Side-chain changes in a minibinder against YqhY

The target was YqhY, an uncharacterized protein from Bacillus subtilis.

Target sequence: MKDNSLLKMDHEDTHLGKVEIAPEVIEVIAGIAASEVDGVAEMRGNFATGVVERFGKVNHGKGVKVDLADDGITIDVYCVVTFGVSIPKVAASVQENIRQTLLNMTSLSINEINIHIVGIQFDTKAQEVQIDEEM

Starting binder sequence: SPLIKVEFFYPVGNGRVVITVEASSKKEFEELSKEAKEIAKGIGDKKFERNVNRILDTLQKILDKLQ

The two are predicted to dock like this:
């Protein structure tokens, strides 16, 4: 009944149980967490993901790819940012929100979270947000 | 198959920001380079921005010679 693509976590000699999580669940969680961050204008998937969205369904995992390895996972996020934001600040916020959300659920080992900036959204409201973000 | 693909990395936290230019033609490369340069401005690191601009400009010159 187990899916071969499920994520598994074990402790060596003191097994207290196993957590098995489908990679698609991680993608959905990471996608939601990324979209919550100020400065992220939209999540943008690859061509296949974009086609699904055009058929009228919101894909919560859109713009996230999870890569499984024996020693942990790598998360790649693909997003459009608002014009005028500090991209490193937004990227760090995305990384932190994803990490906190996943840590609350599991003991997953995350190798890295990479933020692919695939576009910039221009509008008057985005410029106002940049001015307000100055601390 | 793309004519050219270049990726730029900027370290952030336990990963990096990635800016990709993947183009199938010289004209597409020119258009995507303009967007990539704008994204690089948003990084807010002048050295990184200059390096991105320099590399993209050099690649454009190379592509121009291949006409």
């Amino acid at each position: 009944m187990k899916d071969n693509s499920l994520l598994k976590m074990d402790h060596e000699d003191t097994h207290l149980g196993k957590v098995e999580i489908a990679p698609e669940v991680i993608e959905v969680i990471a996608g939601i967490a990324a979209s919550e961050v100020d400065g992220v204008a939209e999540m943008r998937g690859n061509f296949a993901t974009g086609v699904v969205e055009r058929f009228g369904k919101v894909n919560h995992g859109k713009g996230v790819k999870v890569d499984l390895a024996d020693d942990g996972i790598t998360i790649d996020v693909y997003c459009v940012v608002t014009f005028g934001v500090s991209i490193p600040k937004v990227a760090a916020s995305v990384q932190e929100n994803i990490r906190q959300t996943l840590l609350n659920m599991t003991s997953l080992s995350i190798n890295e979270i990479n933020i692919h900036i695939v576009g910039i959204q221009f509008d008057t409201k985005a410029q106002e947000v940049q001015i307000d973000e100055e601390m | 198959s793309p004519l050219i693909k270049v990726e730029f990395f900027y370290p952030v936290g336990n990963g990096r920001v990635v800016i990709t230019v993947e183009a199938s033609s010289k004209k597409e490369f020119e258009e995507l380079s303009k967007e990539a340069k704008e994204i690089a401005k948003g990084i807010g690191d002048k050295k990184f921005e200059r390096n991105v601009n320099r590399i993209l400009d050099t690649l454009q010159k190379i592509l121009d010679k291949l006409q």

All structures, and all verdicts on whether a change helped, harmed or maintained binding, were computed rather than measured.

The first round put methionine in place of Glu35 in the binder's first helix, and the design was predicted to bind better. The glutamate had only grazed target residues Val118, Gly119 and Ile120, whereas methionine packed against the latter two. A flexible, nonpolar side chain probably suited this patch better than a carboxylate. The design became the incumbent, the basis for further changes.

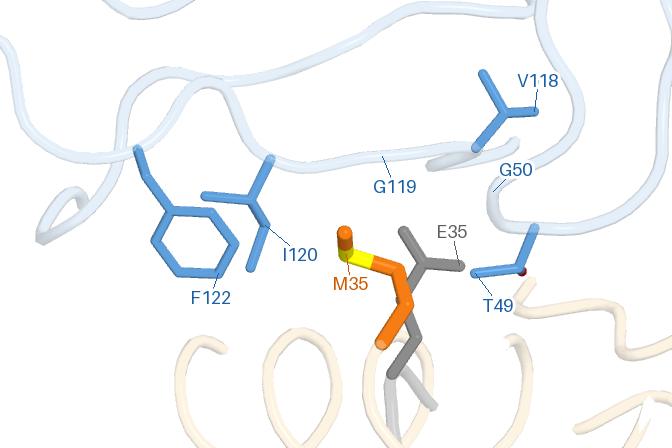
Methionine in place of Glu35 near target Val118, Gly119 and Ile120, with the old side chain gray, the new one orange and target residues blue. The close-ups each come from a single predicted structure, whose polar contacts are dashed; the description keeps to bonds found in a majority of the models.

With tyrosine in place of Asn14, in the loop between the binder's first two strands, round two left predicted binding essentially unchanged. Asparagine had made only glancing contacts. Tyrosine lay against target Gln95 and Arg99, hydrogen-bonded to both and formed a backbone bond with Ile113, while binder Arg16 lost its packing against target Asn114. The added contacts brought no net benefit, and the incumbent stayed.

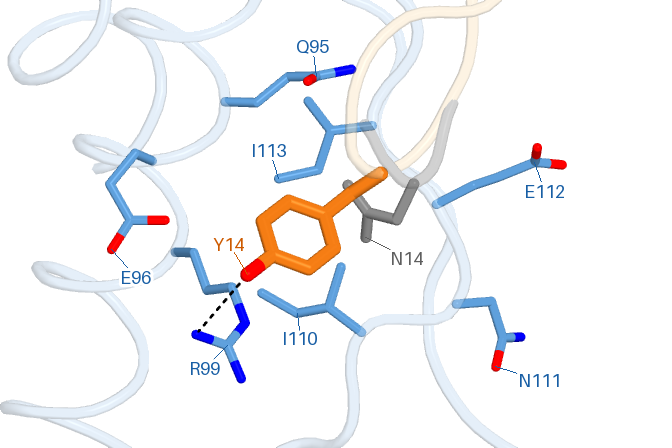
Tyrosine in place of Asn14, with target Gln95, Arg99 and Ile113.

Round three combined glutamate in place of Asn14, methionine in place of Arg16, and valine in place of both Glu38 and Ile43. The design was predicted to bind about as well as the incumbent and was set aside. Glu14 gained a salt bridge to target Arg99, and Met16 preserved the second strand's backbone bonds, which need no arginine side chain. In the first helix, Val38 packed against target Phe83, but the shorter Val43 lost target Pro88. Gains and losses may have cancelled.

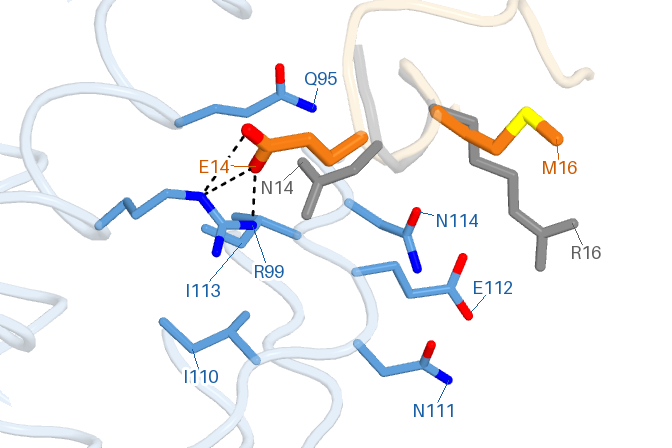
Glutamate in place of Asn14 and methionine in place of Arg16, with target Arg99, Ile113 and Asn114.

Leucine in place of Asn14, asparagine in place of Val18, valine in place of Glu22 and phenylalanine in place of Ile39 together reduced predicted binding in round four. Leu14 and Val22 gained contacts with target Ile113 and Val52, respectively. Asn18 kept the strand's backbone bonds and added a hydrogen bond to target His116, while Phe39, in the first helix, lost target Gly119 and Ile120. That loss, or asparagine's low preference for strands, may have mattered, but no change was isolated. None was kept.

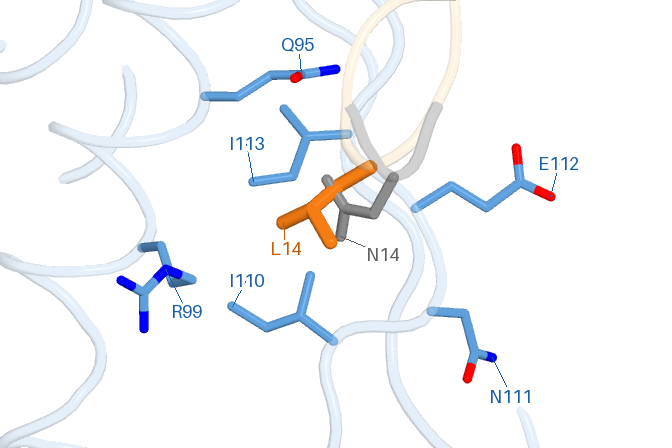
Leucine in place of Asn14, with target Gln95, Arg99 and Ile113.

Round five tried isoleucine in place of Val18 and glutamine in place of Gly42, and predicted binding stayed about level. Like valine, Ile18 paired with the backbone of target Ile115 and Ile117 and rested on His116. In the first helix, glycine had offered only a backbone bond to target Ile87. Glutamine retained it and also hydrogen-bonded to the backbone of target Thr82, Gly84 and Val85. Even so, the pair did not displace the incumbent.

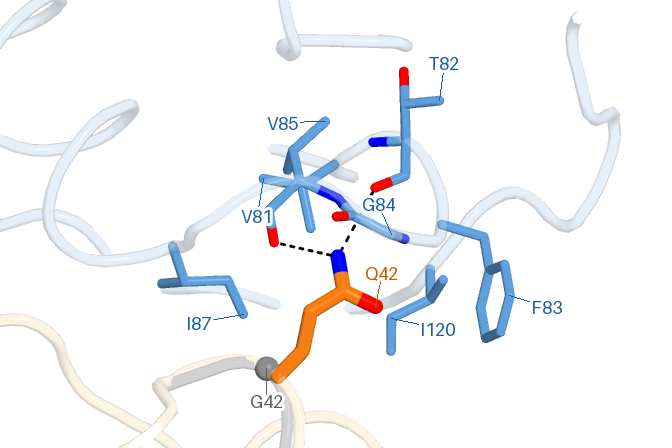
Glutamine in place of Gly42, with target Thr82, Gly84, Val85 and Ile87.

Round six repeated isoleucine in place of Val18 and glutamine in place of Gly42, adding alanine in place of Ile4 and isoleucine in place of Val17. This design was predicted to bind more tightly, and all four changes entered the incumbent. On the second strand, Val17 had packed only against target Ile87, but the larger isoleucine also reached Pro88 and Ala91. Ile18 added packing against target Asn114, and Gln42 again bonded to the target's backbone, though no longer at Ile87. Position 4, on the first strand, had no lasting contact. Comparison with round five suggested that fuller hydrophobic packing by Ile17 helped, although an indirect effect of Ala4 could not be excluded.

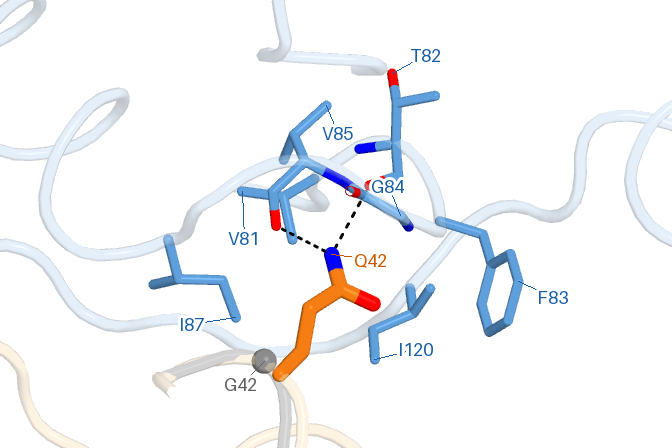
Glutamine in place of Gly42, with target Thr82, Phe83, Gly84 and Ile120.

Arginine in place of Lys34, in round seven, made no appreciable difference to predicted binding and was not retained. The change conserved the positive charge at a first-helix position where neither residue steadily met the target.

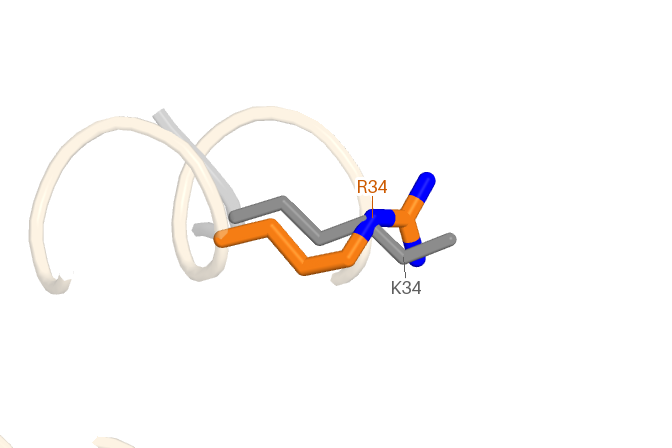
Arginine in place of Lys34, with no target residue near enough to show.

In round eight, alanine in place of Ser33 and leucine in place of Glu38, both in the first helix, left predicted binding much as it was. Position 33 lay outside the interface. Glu38 had rested against target Ile120, while leucine merely brushed Ile120 and Phe122, so greater hydrophobicity did not produce closer packing. The incumbent stood.

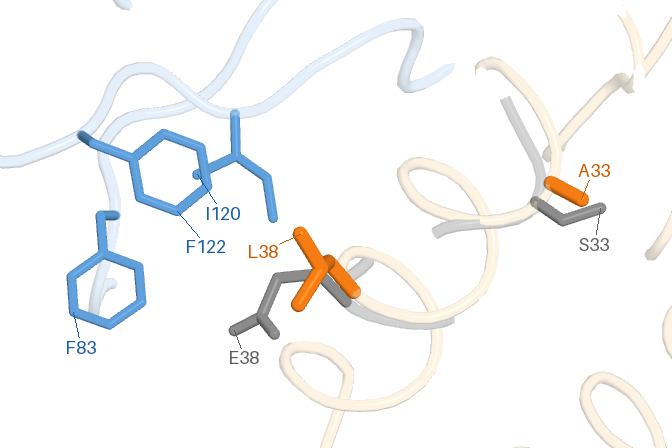
Leucine in place of Glu38 and alanine in place of Ser33, with target Phe83, Ile120 and Phe122.

Round nine put glutamate back in place of Met35, and the design was predicted to bind about equally well. Packing against target Gly119 and Ile120 faded to a light touch, while binder Asn14 gained a hydrogen bond to target Arg99. Methionine's earlier advantage therefore seemed to depend on the rest of the interface. Met35 remained in the incumbent.

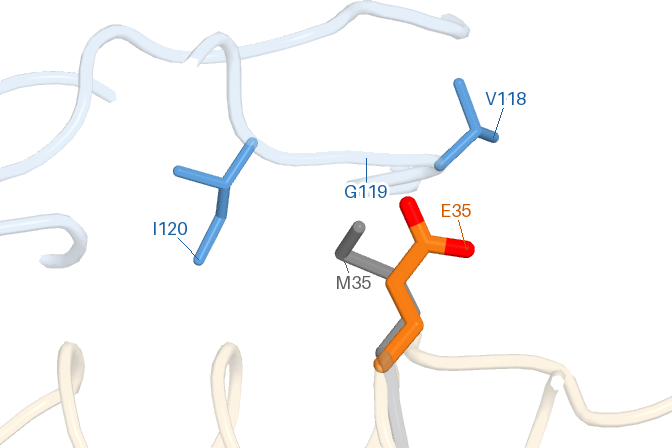
Glutamate in place of Met35, with target Val118, Gly119 and Ile120.

Round ten paired leucine in place of Glu38 with arginine in place of Lys65. Predicted binding was slightly improved, and this design became the incumbent. The contacts did not explain why: Leu38 again only skimmed target Ile120 and Phe122, and position 65, in the second helix, stayed clear of the interface. The bond from binder Asn14 to target Arg99 appeared, but it had also done so in rounds seven and nine without benefit.

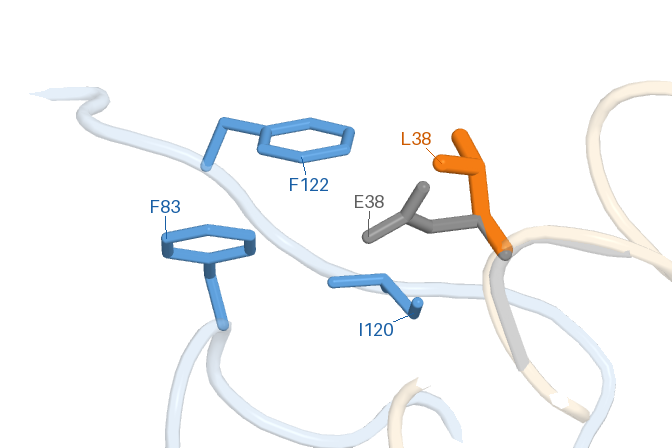
Leucine in place of Glu38, with target Phe83, Ile120 and Phe122.

Round eleven introduced proline in place of Arg16, valine in place of Ile18, alanine in place of Leu32 and serine in place of Thr58. The design was predicted to bind worse and was dropped. Proline, which has no amide hydrogen, lost the backbone bond to target Asn114, and Val18 no longer packed against that residue. Binder Val12 also lost its hold on target Ala91, Ala92 and Gln95. The helical positions 32 and 58 had little or no contact, so disturbance of the strands was a plausible, though unisolated, cause.

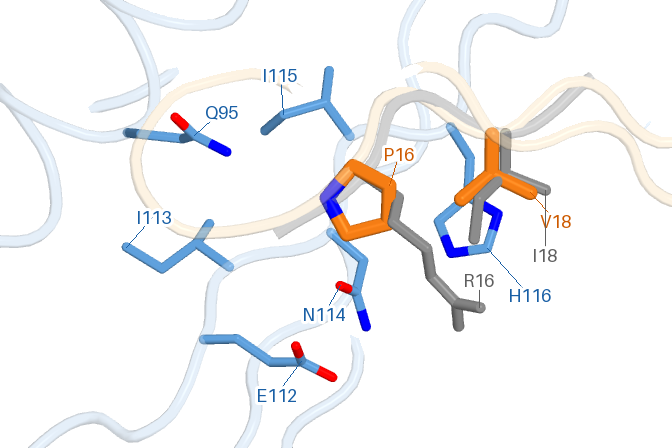
Valine in place of Ile18 and proline in place of Arg16, with target Asn114, Ile115 and His116.

Proline in place of Ser1 and valine in place of Asn53 left predicted binding about the same in round twelve, and neither was adopted. These positions, at the binder's amino terminus and in its second helix, had no persistent contact with the target before or after.

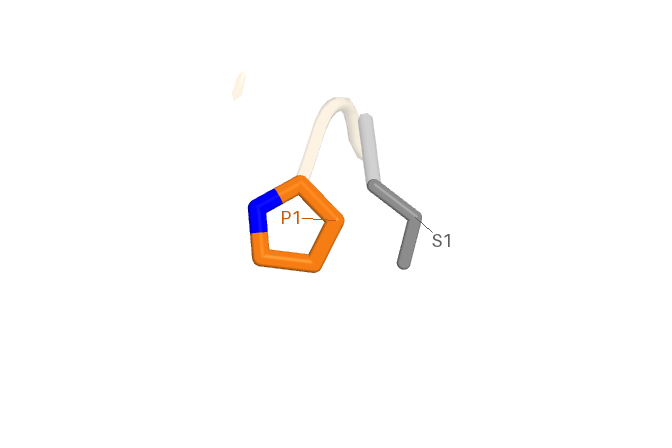
Proline in place of Ser1, with no target residue near enough to show.

With asparagine in place of Val12, glutamine in place of Ile18, alanine in place of Ile39 and methionine in place of Gln42, the design of round thirteen was predicted to bind more weakly. Asn12, on the first strand, traded packing against target Ala91 and Ala92 for contacts with Pro88 and a further bond to Gln95. Gln18 lost target Asn114, and Ala39 scarcely reached target Ile117 and Ile120. Met42 kept glutamine's packing but lacked its side-chain hydrogen bonds, and binder Met35 lost its packing as well. Thinner hydrophobic contact probably contributed, though no single change could be blamed. The incumbent was retained.

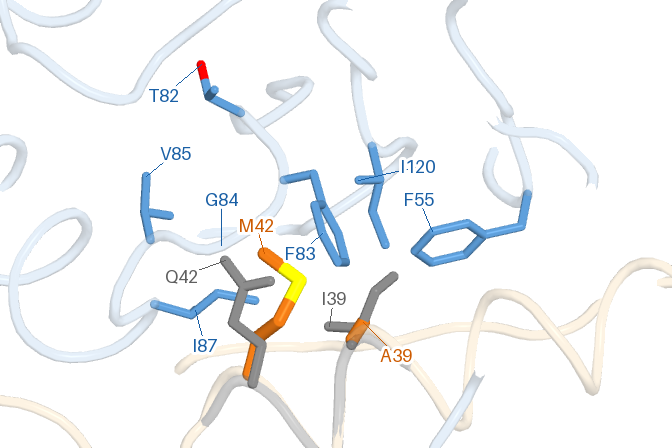
Methionine in place of Gln42 and alanine in place of Ile39, with the old binder laid onto the new pose beside target Phe83, Ile87 and Ile120.

In round fourteen, arginine in place of Glu30 reduced predicted binding and was rejected. Neither residue at this first-helix position made steady contact with the target, so the contacts offered no explanation. Reversing the charge may have acted indirectly.

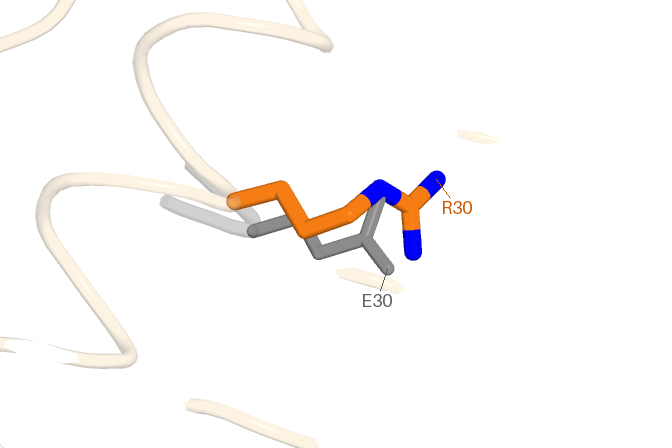
Arginine in place of Glu30, with no target residue near enough to show.

The best design overall was the incumbent from round ten, which was predicted to bind far better than the starting binder. It carried Ala4, Ile17, Ile18, Met35, Leu38, Gln42 and Arg65, and its interface was modelled with confidence.

Final binder sequence: SPLAKVEFFYPVGNGRIIITVEASSKKEFEELSKMAKLIAKQIGDKKFERNVNRILDTLQKILDRLQ

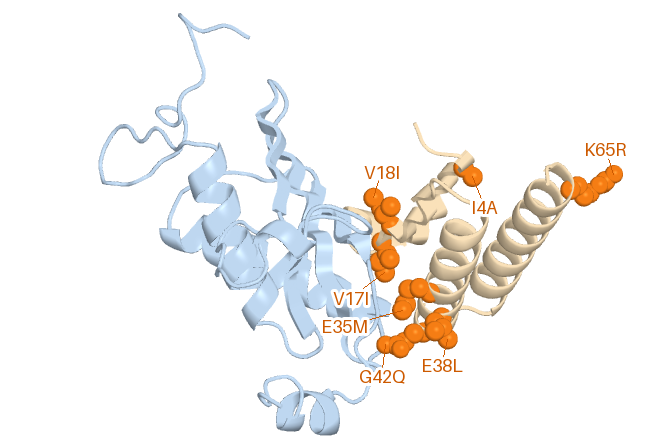
The final complex, with the target pale blue, the binder pale orange and side chains that differ from the start as orange spheres.

The predictions favored a binder whose second strand paired, through the backbone of positions 16 and 18, with target Asn114, Ile115 and Ile117. Around that pairing they favored branched hydrophobic side chains: Val12, Ile17 and Ile43 against the target helix from Ile87 to Ala92, Ile18 against target His116, and Ile39 against target Ile117 and Ile120. Met35 extended this packing, with a benefit that depended on context. Gln42 supplied an amide to the target backbone at Thr82, Gly84 and Val85, but accompanied a gain only alongside Ile17 and Ala4. Designs with extra contacts at binder position 14 showed no advantage. The predictions disfavored arginine at position 30, as well as combinations that put proline at 16, polar residues at 12 or 18, or a much smaller or an aromatic side chain at 39.